# Fitting a nanobody to a solute-binding protein

How can a binder grip a surface where aromatic rings lie among charged groups, many on loops? It must cover nonpolar surface while finding partners for the polar atoms it takes away from water. That is the problem posed by this target, a solute-binding protein family 3/N-terminal domain-containing protein from Pseudoalteromonadaceae.

Target sequence: MKTNSIRPLRFSNSIFLLLLFLTQAVLAEQQPVLKYNVTGSGNYYPYYIDDKSNPGILPELIKQVMQLADVQVKHVELPAKRTVKYLHQGNIDFDVISPEWLSQTEKQNRQFSYSDTLFAVEEYLVSLKSSVAQWQQLNSIRNQPVGTVLGYYYYDDNRFKRVDFHSEQQLIQALKIHRIEVVIIDKLPALYWAEQFDADISFGALHSLGNLKIRLRSEHQSLLPKINAAIKELKNSGSLDAIINKYTKTIPL

Starting nanobody: EVQLVESGGRLVRTGGSLRLSCAASGFTFDLPFAGWFRQAPGKEREVVAAINLTTGYTWHADFVKGRFTISRDNAKNTVYLQMNSLKPEDTAVYYCAATLFSKPPPVDQYWGQGTQVTVSS

Numbering is sequential along each chain, with no antibody scheme. All structures and binding effects here are computed, not measured. Each mutant is compared with the template, the best design so far, which changes only where stated.

## CDR2 and CDR1

Binder Y57 lies against target D157 and R162 and hydrogen-bonds to D164. Would Y57S help or hurt the interaction?

Result: Hurt, in the prediction. The mutant cannot be placed reliably, so its contacts are unknown. Serine keeps a hydroxyl but probably lacks the reach and surface of tyrosine.

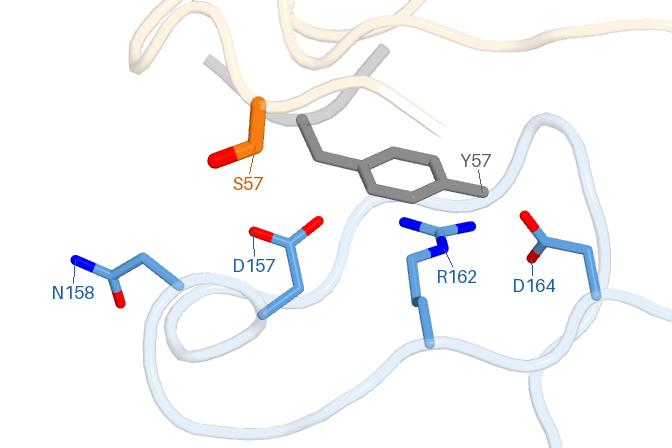
Y57S near target D157, R162 and D164, with the old side chain gray, the new one orange and target residues blue. The close-ups each come from a single predicted structure, whose polar contacts are dashed; only those that persist from model to model count as bonds in the text.

Binder P32 rests on target Y153. Tighter or looser binding after P32M?

Result: Tighter, as modelled, and this mutant becomes the template. M32 only grazes Y153, but binder D30 now meets target S103, and binder T54 settles against Y153. Replacing the rigid proline may let its neighbours fit better.

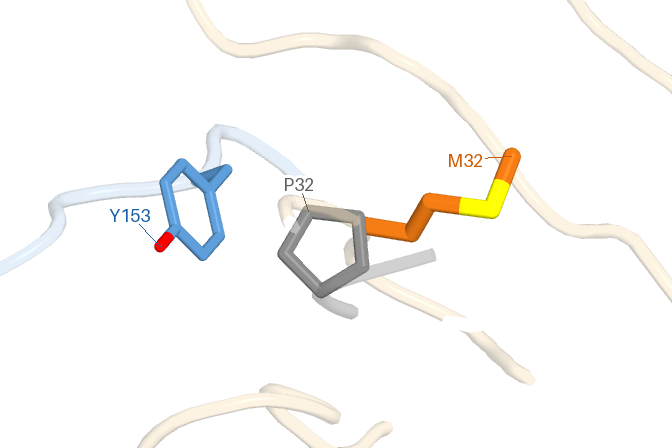
P32M beside target Y153.

Binder Y57 still engages target D157, R162 and D164. Is Y57L affinity-enhancing, affinity-reducing or neutral?

Result: Strongly affinity-reducing, by prediction. No dependable binding geometry emerges. Leucine offers nonpolar bulk, but this position likely needs a flat ring that carries a hydroxyl out to D164.

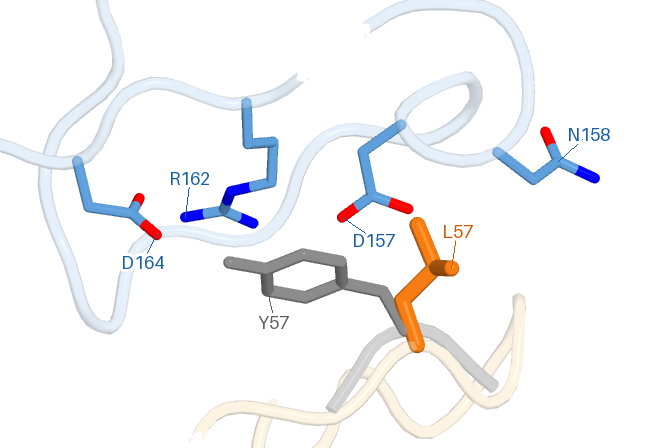
Y57L laid onto the template's pose, near target D157, R162 and D164.

## The middle of CDR3

Binder P104 sits against target Y44 and D186. What's the verdict on P104K?

Result: Unfavourable, with much weaker predicted binding and an uncertain placement. Proline restricts the backbone, so a flexible lysine, with nothing else changed, may unsettle the loop.

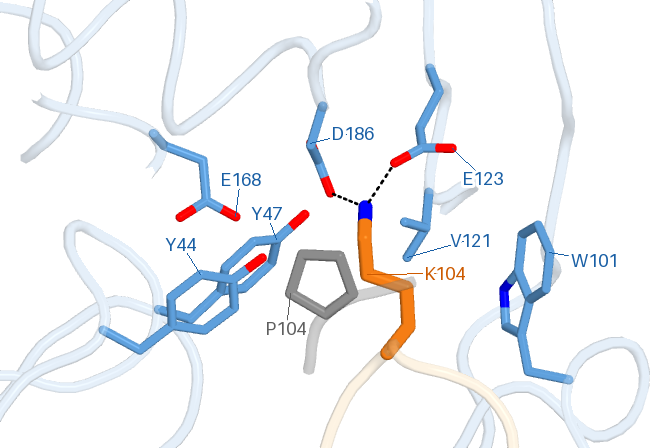
P104K among target Y44, E123 and D186.

Binder F27, in CDR1, has no lasting target contact, while P104 meets target Y44 and D186. Would F27N with P104N hurt the binder's grip?

Result: Yes, it is predicted to weaken binding greatly. The new contacts are unresolved. Losing proline may again matter, but F27N could also disturb CDR1, and the effects cannot be separated.

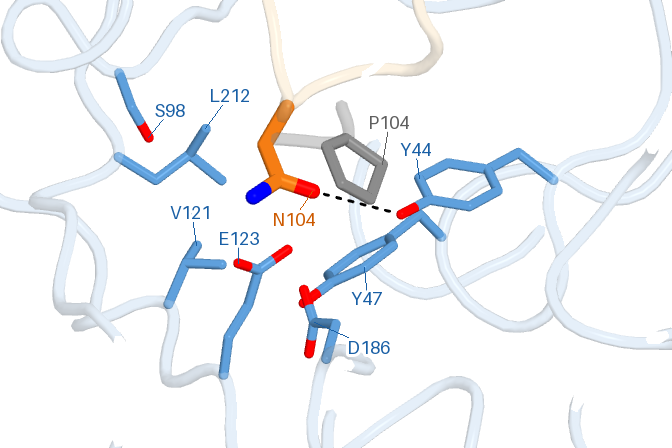
P104N near target Y44, Y47 and D186.

In the template, binder F101 makes no consistent target contact. Would F101Y help or hurt when paired with P104A, which removes the ring touching target Y44 and D186?

Result: Hurt, and badly, in the model. No convincing complex forms. Proline loss is the suspect shared with the previous two mutants, although the added hydroxyl at 101 may contribute.

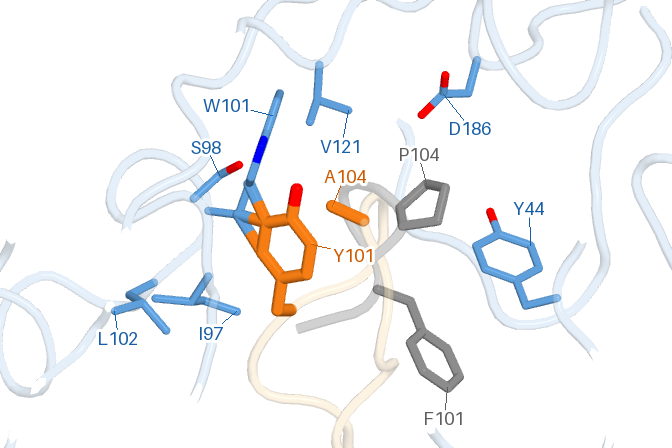
F101Y and P104A near target Y44, W101 and D186.

## Back to CDR2

With M32 in the template, binder Y57 retains its contacts with target D157, R162 and D164. Tighter or looser binding after Y57S in this background?

Result: Far looser, by prediction, and again without a trustworthy placement. M32 does not appear to make the tyrosine dispensable.

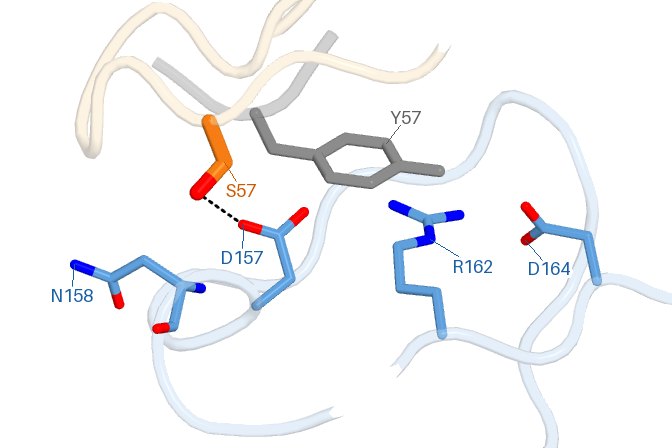
Y57S near target D157, N158, R162 and D164.

Binder N52 nestles against target Y153 and D157, hydrogen-bonding to D157 and the backbone of Y154. Is N52Y affinity-enhancing, affinity-reducing or neutral?

Result: Sharply affinity-reducing, as computed, with no clear bound arrangement. Asparagine's compact amide can both donate and accept hydrogen bonds. A bulky ring probably breaks those bonds and crowds the target loop.

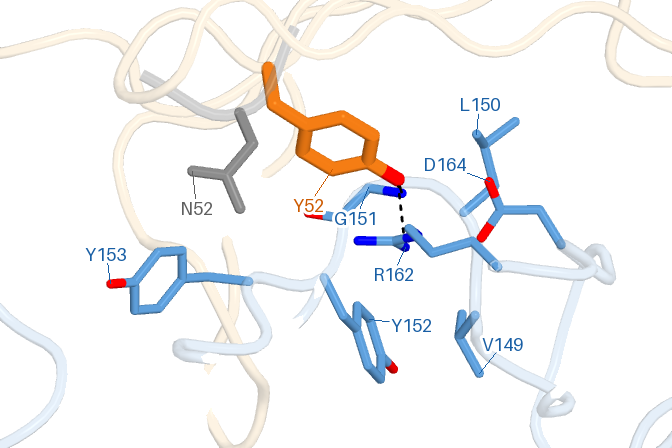
N52Y beside target G151, Y152 and Y153.

## Across CDR3 and CDR1

Binder Y110 only brushes target V84. What's the verdict on Y110T?

Result: Unfavourable, with far weaker binding expected. The mutant has no reliable placement, and so light a contact does not explain the loss. The ring may support the shape of CDR3 itself.

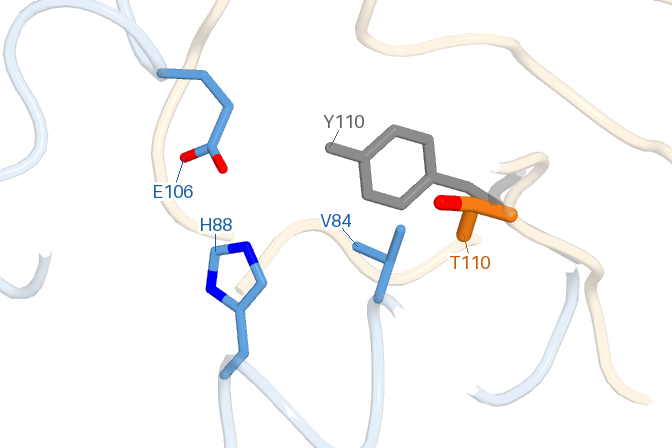
Y110T laid onto the template's pose, near target V84, H88 and E106.

Binder F33 covers target G151 and Y152. Would F33R hurt the binder's grip?

Result: Yes, predicted binding weakens greatly. Where arginine would sit is uncertain. Glycine lets a partner approach the backbone closely, and burying a charge there is probably costly.

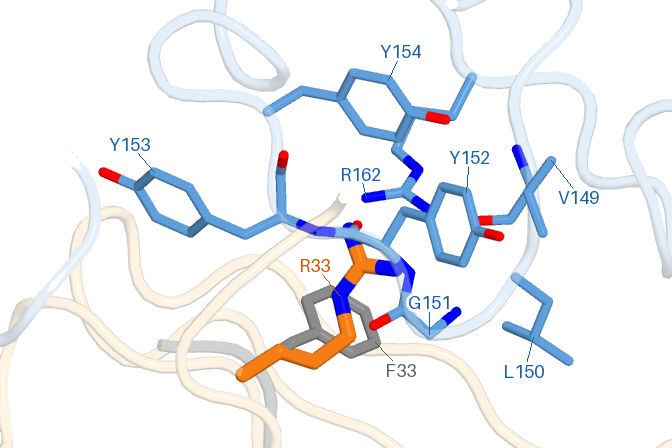
F33R laid onto the template's pose, beside target G151, Y152 and Y153.

Binder P104 contacts target Y44 and D186, while binder P106 skims target V96 and I97. Would P104K with P106F help or hurt?

Result: Neither, really. Predicted binding is about the same, so the template stays. K104 lies along target Y44 and Y152, and F106 reaches target W101, V121 and L212. Since P104K alone fares much worse, P106F appears to compensate, plausibly by anchoring the loop on that nonpolar patch.

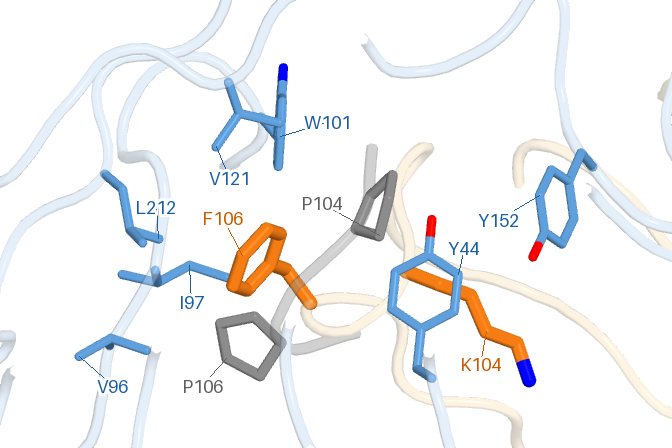
P104K and P106F among target Y44, W101, V121, Y152 and L212.

Binder F33 rests on target G151 and Y152, and binder L100 just reaches target S103. Tighter or looser binding after F33M with L100W?

Result: Much tighter, as modelled, and both substitutions enter the template. M33 keeps G151 and Y152 and adds Y153, while W100 lies against target V84 and E106. Flexible methionine may mould to the loop while the broad indole spans these helical residues, but neither substitution is tested alone.

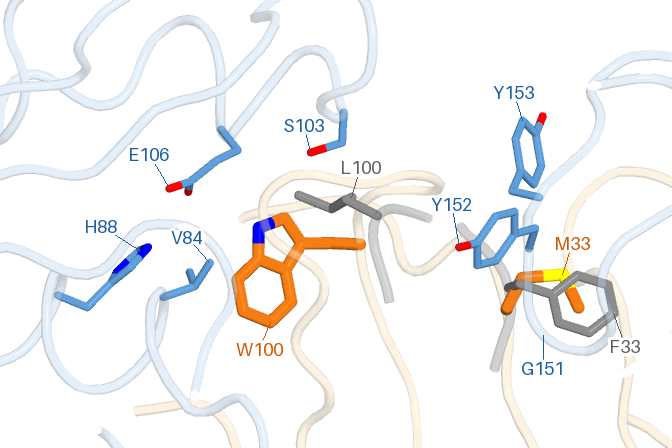
F33M and L100W with target V84, E106, G151, Y152 and Y153.

## Along CDR1

Binder D30 touches target S103. Is D30T affinity-enhancing, affinity-reducing or neutral?

Result: Neutral, by prediction, and the template keeps D30. T30 still meets S103, but the binder shifts. Its T28 gains a hydrogen bond to target T105, and its L31 and W100 reach target Y153 and G151, respectively. Meanwhile, binder M32 leaves Y153 and binder W59 leaves target D164. Gains and losses seem to cancel.

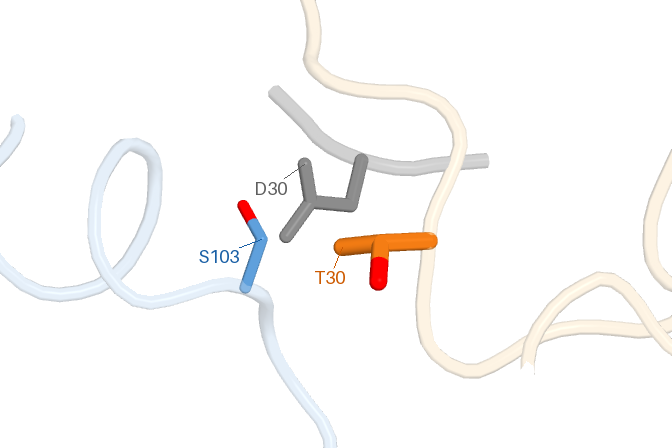
D30T beside target S103.

Binder M33 spans target G151, Y152 and Y153. What's the verdict on M33Y?

Result: Unfavourable, with much weaker computed binding. Y33 retains only G151, although binder F101 picks up target I97. A rigid ring with a polar tip probably follows this loop less well than methionine.

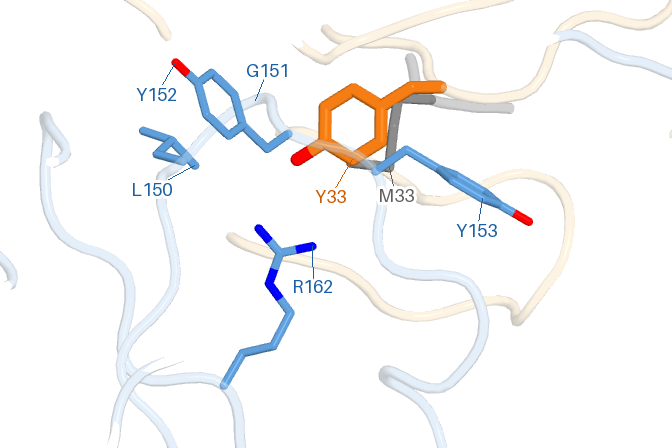
M33Y beside target G151, Y152 and Y153.

## The whole interface

The best design in the series carries P32M, F33M and L100W. It is predicted to bind far better than the start, with moderate confidence in the modelled interface.

Final sequence: EVQLVESGGRLVRTGGSLRLSCAASGFTFDLMMAGWFRQAPGKEREVVAAINLTTGYTWHADFVKGRFTISRDNAKNTVYLQMNSLKPEDTAVYYCAATWFSKPPPVDQYWGQGTQVTVSS

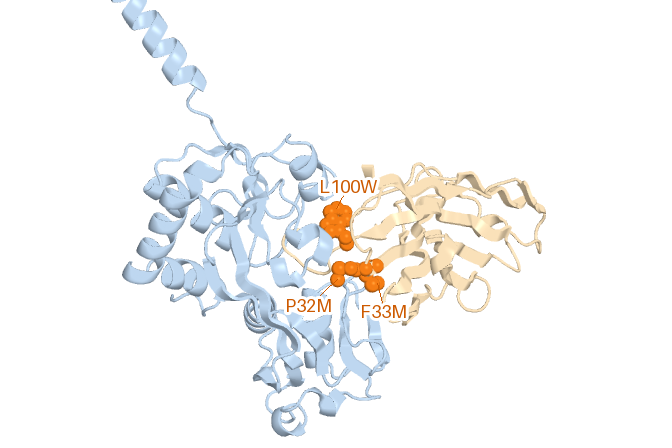
The final complex, target pale blue and binder pale orange, with the side chains from P32M, F33M and L100W as orange spheres.

The predictions favor a binder that grips the target's L150 to D164 stretch with both polar and nonpolar groups. In CDR2, that means a compact amide at 52 and tyrosine at 57, alongside hydrogen bonds from T54 and T55. In CDR1, it means flexible, nonpolar methionine at 32 and 33.

In CDR3, the favored design has a broad aromatic at 100, tested only with the change at 33 or its follow-ups, and keeps Y110 and the salt bridge from binder K103 to target E123. Proline is preferred at 104, though lysine is tolerated when F106 accompanies it. The predictions argue against bulk at 52, serine or leucine at 57, arginine or tyrosine at 33, and shrinking Y110 merely because its target contact looks slight.